User: I have a nanobody designed against a DUF427 domain-containing protein. How does it sit on the target?

Target: MAKAMWNGQTVAESESFETVEGNIYFPEESVKREFLRPSSTSSSCPWKGQARYFTLLVDGQENPDAAWYYPDPKPAARSVKHHIAFWRGVEVSK

Starting design: QVQLQESGGGLVQAGGSLRLSCAKSGRTYSRFTIGWFRQAPGKEREFVAAIDWNDGSTNYADSVKGRFTILRDKGMNTAYLQMNSLEPEDTAVYYCAAFVMDEDRPGELTFWGQGTQVTVSS

Here is the predicted structure of the unmutated complex.
């Protein structure tokens, strides 16, 4: 069971997940979308592809760009398609 | 802010083995992955392998699985690519890369080495 917590709330929880580069990637359907805000941030990884980001907003507190995903991952990272990962102080356990 | 220096390239006969090294220096990041890419003449740069610096987990391109092994030695600040069962198709310039993330700024950054030539003769 993988679990992501921030600001006292569970933001994602799933029995199924992917692990890449030591990051836990949650199935997108297991993430509480009410905590996600759009972000214009993007980044590029030479072997994973273009990353997009969400800001977490939980009980009035923002964590900018604390979630990321690859909408169209490159072949070596195809397993993370439709998955979301967390960083920047989000507590992730499995 | 990360410097990478590859070494260990050279000429090797088909079926042989070679071990590349990538020494890293510079700034420390909260998330740090070392990877290897290669580029043959007239082709695009191709992903080969990556290793997470902290937990040692690895990812490989399908074309090298079972033949190449990526390793790291945290004490020596060095990553390695052990290449076995080499074929002429493995001939390329091999580049080390660092993929970093930092709590201070959003997004992944990539730093590249200058490359080392590997030539596999038949």
């Amino acid at each position: 069971m993988a679990k992501a917590m921030w600001n006292g709330q569970t933001v994602a929880e799933s029995e199924s997940f992917e692990t890449v580069e030591g990051n836990i990637y949650f199935p997108e359907e297991s993430v509480k979308r009410e905590f996600l805000r759009p972000s214009s941030t993007s980044s590029s990884c030479p072997w994973k592809g273009q990353a997009r980001y969400f800001t977490l907003l939980v009980d009035g507190q923002e964590n900018p760009d604390a979630a990321w995903y690859y909408p169209d991952p490159k072949p070596a990272a195809r397993s993370v398609k439709h998955h979301i990962a967390f960083w920047r102080g989000v507590e992730v356990s499995k | 802010q990360v410097q990478l220096q590859e070494s260990g390239g050279g000429l090797v006969q088909a079926g042989g083995s070679l071990r590349l090294s990538c020494a890293k220096s510079g700034r420390t990041y909260s998330r740090f992955t070392i990877g290897w890419f290669r580029q043959a003449p007239g082709k695009e740069r191709e992903f080969v392998a990556a290793i997470d610096w902290n937990d040692g987990s690895t990812n490989y391109a399908d074309s090298v699985k079972g033949r190449f092994t990526i390793l790291r030695d945290k004490g020596m600040n060095t990553a390695y690519l052990q290449m076995n069962s080499l074929e002429p198709e493995d001939t390329a310039v091999y580049y080390c890369a660092a993929f970093v993330m930092d709590e201070d700024r959003p997004g992944e950054l990539t730093f590249w080495g200058q490359g080392t030539q590997v030539t596999v003769s038949s």

Model: Structures and effects here are all computed, with each effect judged from a modelled interface and nothing measured in a lab. Numbering runs sequentially along each chain, without an antibody scheme.

The binder gathers around the target's loop residues P46 and W47, using framework F37, F47 and W112, CDR2's A50 and N59, and CDR3's F99 and T110. Binder T33 hydrogen-bonds to target E21, D52 lies against it, and R31 hydrogen-bonds to target N23. In CDR3, M101 rests on target W68 and W87, and E103 hydrogen-bonds with target R88. Binder E108 and D62 form salt bridges with target K48 and R78, respectively.

User: What do R31→H, A50→M and D104→Q do together?

Model: The mutant ranks lower than the starting design. It has no reliable pose, so only the old contacts can guide us: R31 bonds to target N23, A50 lies against W47, and D104 grazes R88. Histidine may fall short of N23, or methionine may crowd W47.

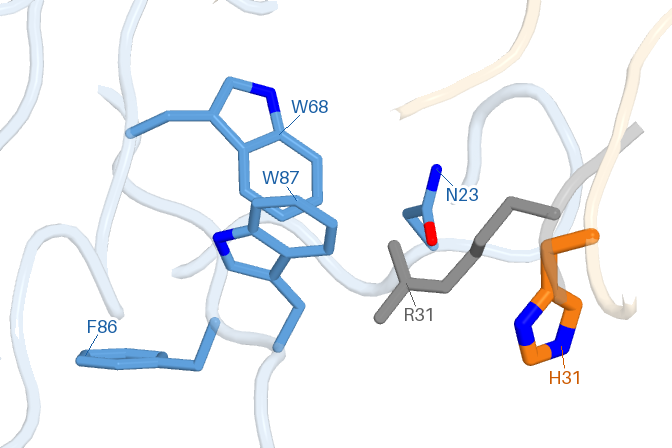
R31→H laid onto the earlier pose near target N23, W68, F86 and W87, with the old side chain gray, the new one orange and target residues blue. Each close-up shows one of several predicted models, with close polar atoms joined by dashes; some don't hold up in repeat predictions, and the text doesn't count them.

User: And R31→G with E103→I?

Model: The predicted effect is negative, and the placement becomes uncertain. Glycine has no side chain to offer target N23, and isoleucine cannot make E103's side-chain hydrogen bond to the backbone of target R88. Either loss could be responsible.

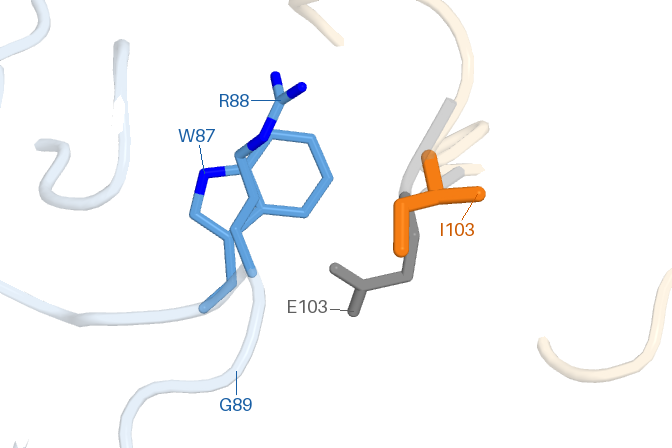
E103→I beside target W87, R88 and G89.

User: What about M101→I, E103→R and G107→R, all in CDR3?

Model: This is expected to be a much weaker binder, with no dependable pose. Branched isoleucine might fit target W68 and W87 less well than flexible methionine. R103 puts a positive charge by target R88, and R107 adds bulk where glycine only skims S43, Y53 and W87. Their contributions cannot be separated.

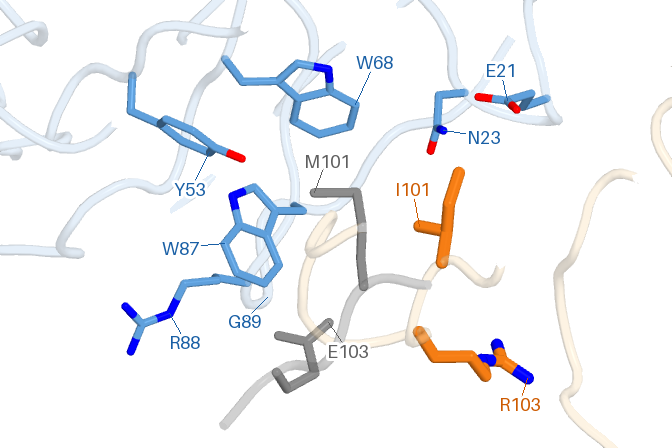
M101→I and E103→R among target residues including W68, W87 and R88.

User: How do S57→Y in CDR2 and G107→V fare?

Model: They rank lower. Both original residues are small and make only glancing contact, S57 with target E21 and G22, and G107 with S43, Y53 and W87. Larger groups may be awkward in this combination, but the pose is too uncertain to tell.

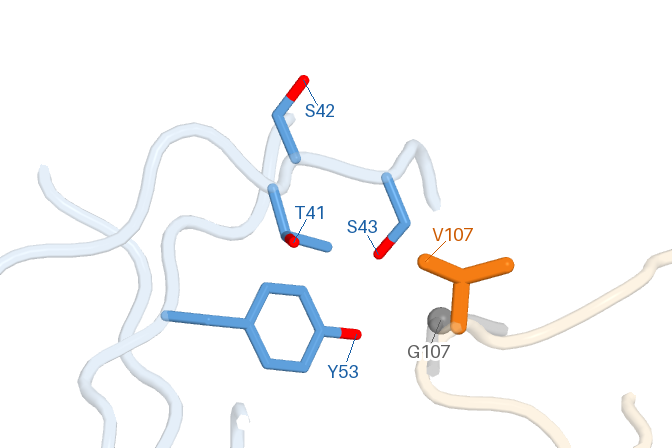
G107→V near target T41, S42, S43 and Y53.

User: What does P106→G do alone?

Model: It is predicted to be deleterious. Proline rests against target T41 and D65 and restricts the CDR3 backbone. Glycine removes both the ring and the restraint, which may matter in this version of the loop, though no trustworthy pose shows how.

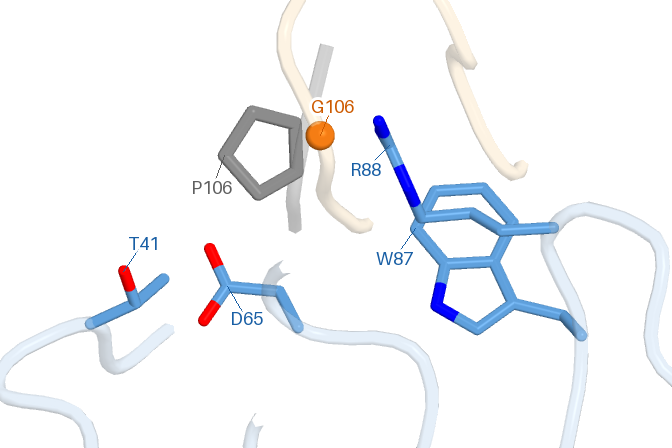
P106→G with target T41, D65, W87 and R88.

User: And A50→E?

Model: The mutant ranks far lower and lacks a convincing pose. Alanine's methyl group sits against target W47. Glutamate brings extra length and a charge that is costly to bury, so I infer that this spot favors something small and nonpolar.

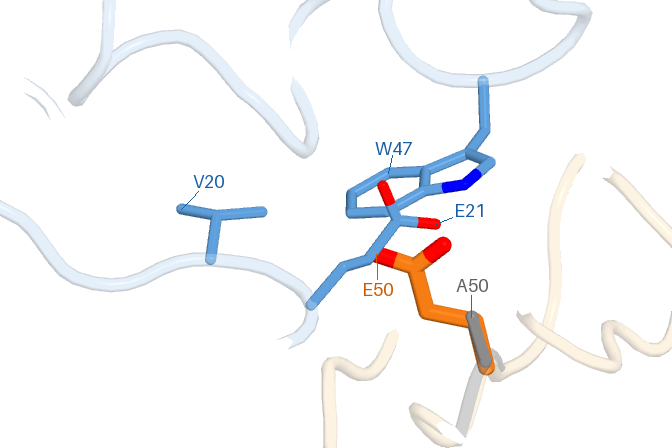
A50→E laid onto the earlier pose, near target V20, E21 and W47.

User: What happens with E103→N?

Model: A weaker binder is expected. E103 lies along target R88, with hydrogen bonds involving both backbones. Asparagine is still polar, but shorter and uncharged. With the new placement unresolved, the likely lesson is that glutamate's reach or charge suits this arginine.

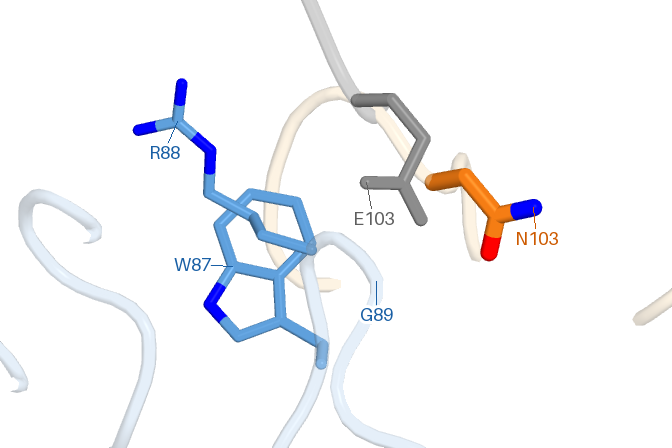
E103→N next to target W87, R88 and G89.

User: How about E103→Y with T110→D?

Model: The pair has a negative predicted effect, again without a settled pose. Tyrosine replaces the acid beside target R88 with a bulky ring, while aspartate puts a charge where T110 meets the nonpolar target P46. Either could contribute.

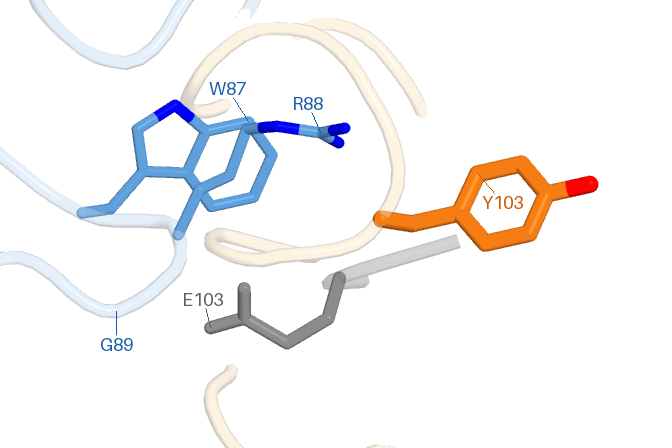
E103→Y laid onto the earlier pose, by target W87, R88 and G89.

User: What about T33→V in CDR1?

Model: It is predicted to be strongly deleterious. Valine is nearly threonine's shape, but has a methyl in place of the hydroxyl that can hydrogen-bond to target E21. Although the mutant cannot be placed reliably, so small a change points to that bond as important.

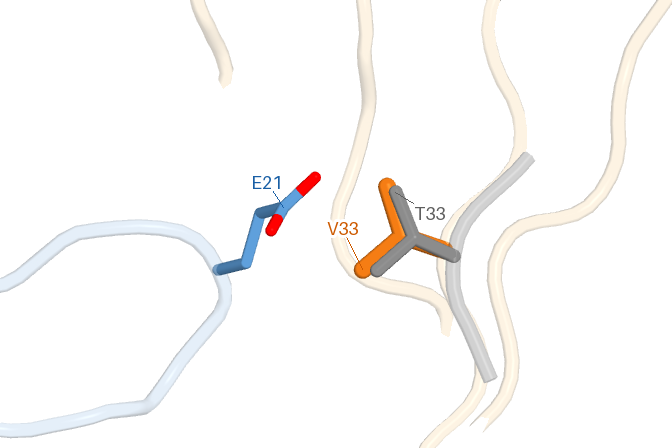
T33→V beside target E21.

User: And R31→N, D52→E and S57→T together?

Model: That mutant ranks far lower and has no firm pose. Asparagine shortens the side chain that reaches target N23, while the other replacements enlarge residues next to E21. No single one can be blamed, and the starting sequence remains the working design.

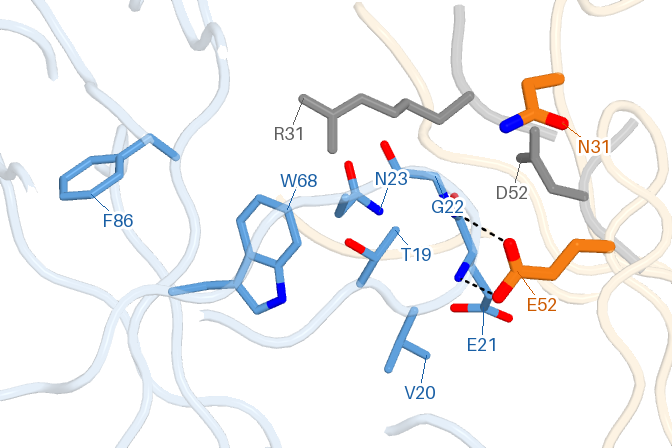
D52→E and R31→N around target V20, E21, G22 and N23.

User: What does D52→E do when paired with E108→D?

Model: This is expected to be a much stronger binder, and it becomes the working design. E52 lies against target E21, as aspartate did. E108 had touched C45 and paired with K48, but also sat close to the like charge of E21. The shorter D108 only brushes K48, so relief of repulsion is plausible, although neither replacement is isolated.

Elsewhere, binder R31 gains a hydrogen bond to the backbone of target E21, and P106 settles against Y53 and W87. Binder E103 loses its backbone bond to R88, and T110 leaves P46.

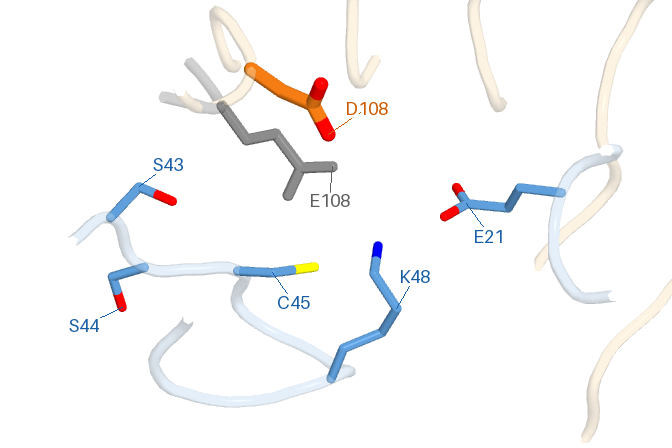
E108→D with target E21, S43, S44, C45 and K48.

User: From there, what do A50→Y, D102→L and R105→S do?

Model: The predicted effect is strongly negative, with no credible pose. D102 and R105 only graze target W87, whereas A50 sits directly against W47. Crowding by tyrosine would fit the other enlargements at 50, but losing the two CDR3 charges may also matter.

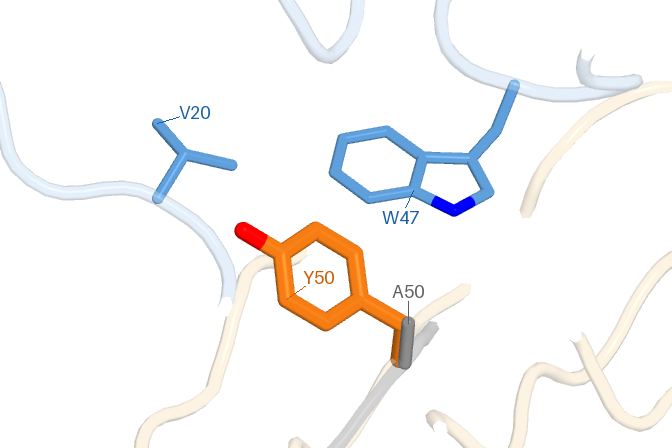
A50→Y near target V20 and W47.

User: And N59→M, M101→L and G107→I?

Model: They rank far lower. M59 keeps the contact with target W47. M101 has no persistent contact in the working design, and leucine merely skims E21 and N23. I107 loses glycine's backbone hydrogen bond to target Y53, while binder A50 comes off W47 and P106 off T41. The damage may be spread over several sites.

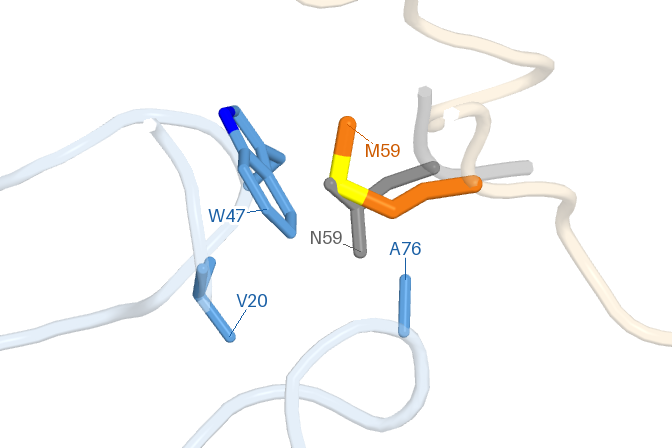
N59→M beside target V20, W47 and A76.

User: What about E52→R with D108→A?

Model: A much weaker binder is predicted. R52 looks attractive locally, lying against target E21 and G22 and bonding to the E21 backbone. A108 swaps a light touch on K48 for light touches on S43 and Y53. However, binder R31 loses its bond to the E21 backbone, A50 leaves W47, and G107 loses its bond to Y53. Those losses may outweigh the gain.

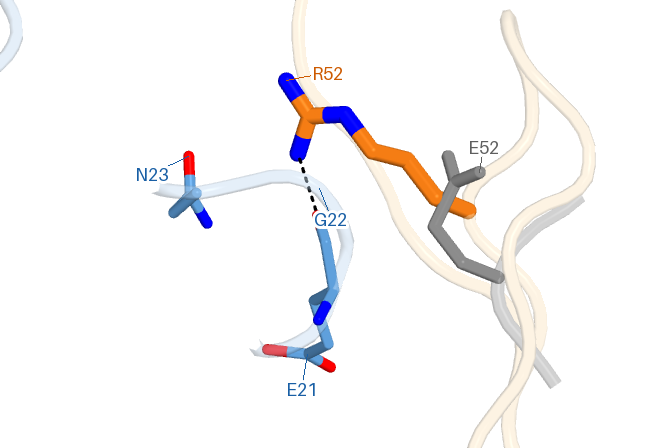
E52→R with target E21, G22 and N23.

User: How does F99→M in CDR3 fare?

Model: It is predicted to be beneficial and is carried into the working design. Methionine covers target P46 and W47 just as phenylalanine does, and binder T110 regains its contact with P46. A flexible hydrophobic chain may mold to these rings more easily than a rigid aromatic one.

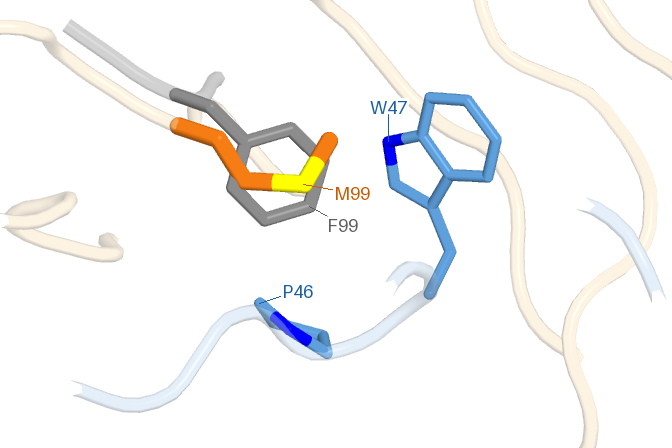
F99→M against target P46 and W47.

User: And P106→L with G107→V?

Model: The pair is predicted to be neutral, so the working design stays as it is. L106 trades proline's contacts with target T41, Y53 and W87 for R88. V107 gives up the backbone bond to Y53 and grazes S43 and W87, while binder E103 gains packing against W87 and R88. Gains and losses seem to balance, so glycine at 107 is not indispensable.

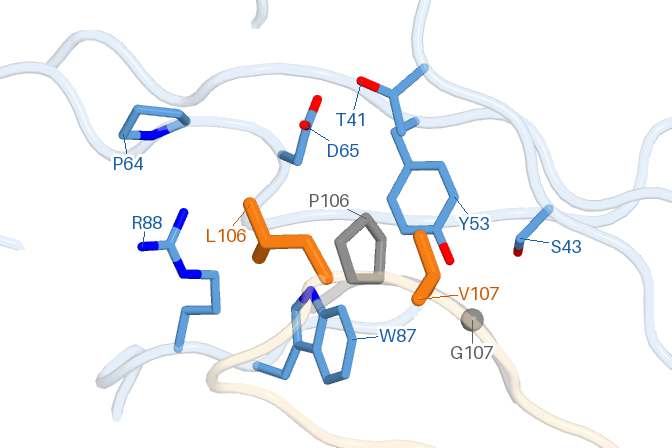
P106→L and G107→V among target residues including T41, S43, Y53, W87 and R88.

User: What do T33→D and G107→D do?

Model: The mutant ranks far lower, and the binder shifts on the target. D33 hydrogen-bonds to target W47, but it replaces threonine's bond to E21 with a negative charge close to that acid. D107 loses the bond to Y53 and finds no lasting partner. Repulsion at 33 is a plausible cause, though not an isolated one.

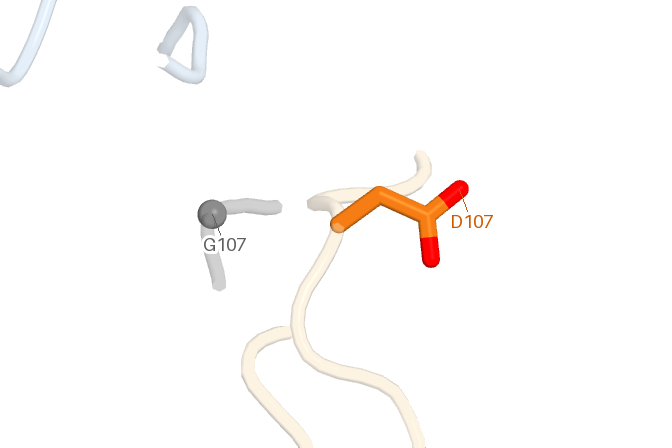
G107→D with the old binder laid onto the new pose, and no target residue close enough to be drawn.

User: What about V100→I, P106→G and D108→R?

Model: The mutant ranks higher and becomes the working design. Neither residue at 100 touches the target consistently, and G106 gives up proline's packing, only brushing W87 and R88. D108 forms a salt bridge with target K48 in the preceding working design; R108 instead lies against S43, W68 and W87 and hydrogen-bonds to Y53. Binder E103 gains contact with W87, while T110 loses P46.

Arginine's long, positive side chain suits aromatic surroundings, and glycine may give it room, which could explain why P106→G is tolerated here. The credit still belongs to the combination.

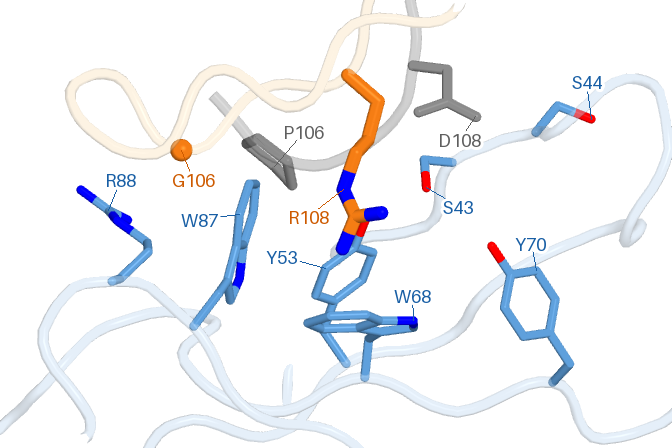
D108→R and P106→G with target residues including S43, Y53, W68 and W87.

User: Which design is best overall, and what does this target want?

Model: The best is that last working design, which ranks far higher than the start and has a confidently predicted interface. Relative to the start, it carries D52→E, F99→M, V100→I, P106→G and E108→R.

Final design: QVQLQESGGGLVQAGGSLRLSCAKSGRTYSRFTIGWFRQAPGKEREFVAAIEWNDGSTNYADSVKGRFTILRDKGMNTAYLQMNSLEPEDTAVYYCAAMIMDEDRGGRLTFWGQGTQVTVSS

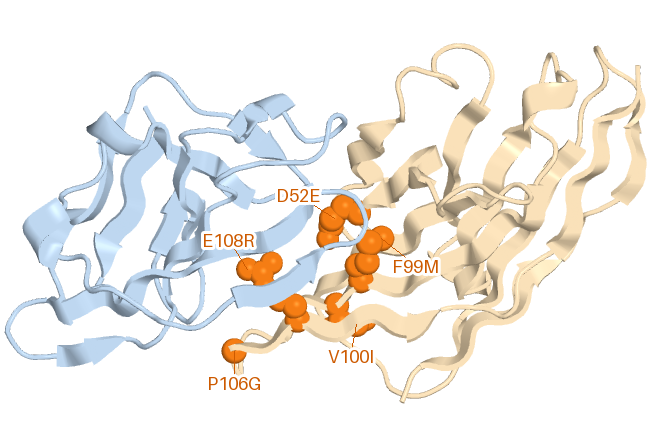
The whole final complex, with the target pale blue, the binder pale orange and side chains that differ from the start as orange spheres.

The predictions favor a largely hydrophobic cradle for target P46 and W47, made of binder F37, F47 and W112, a small A50 and a flexible M99, with N59 alongside. At target E21 and N23, they favor the hydroxyl of T33, with R31 and E52 nearby, although the evidence for those two comes from combinations. The target's aromatic patch of Y53, W68 and W87 suits the long side chains of M101 and R108, the latter seen only together with I100 and G106. Binder E103 suits target R88, and D62 keeps its salt bridge to R78.

They disfavor bulk or charge at binder position 50, removing the hydroxyl at 33, and replacing the glutamate at 103. Positions 106 and 107 depend on context, so replacements there are best judged together with the rest of CDR3.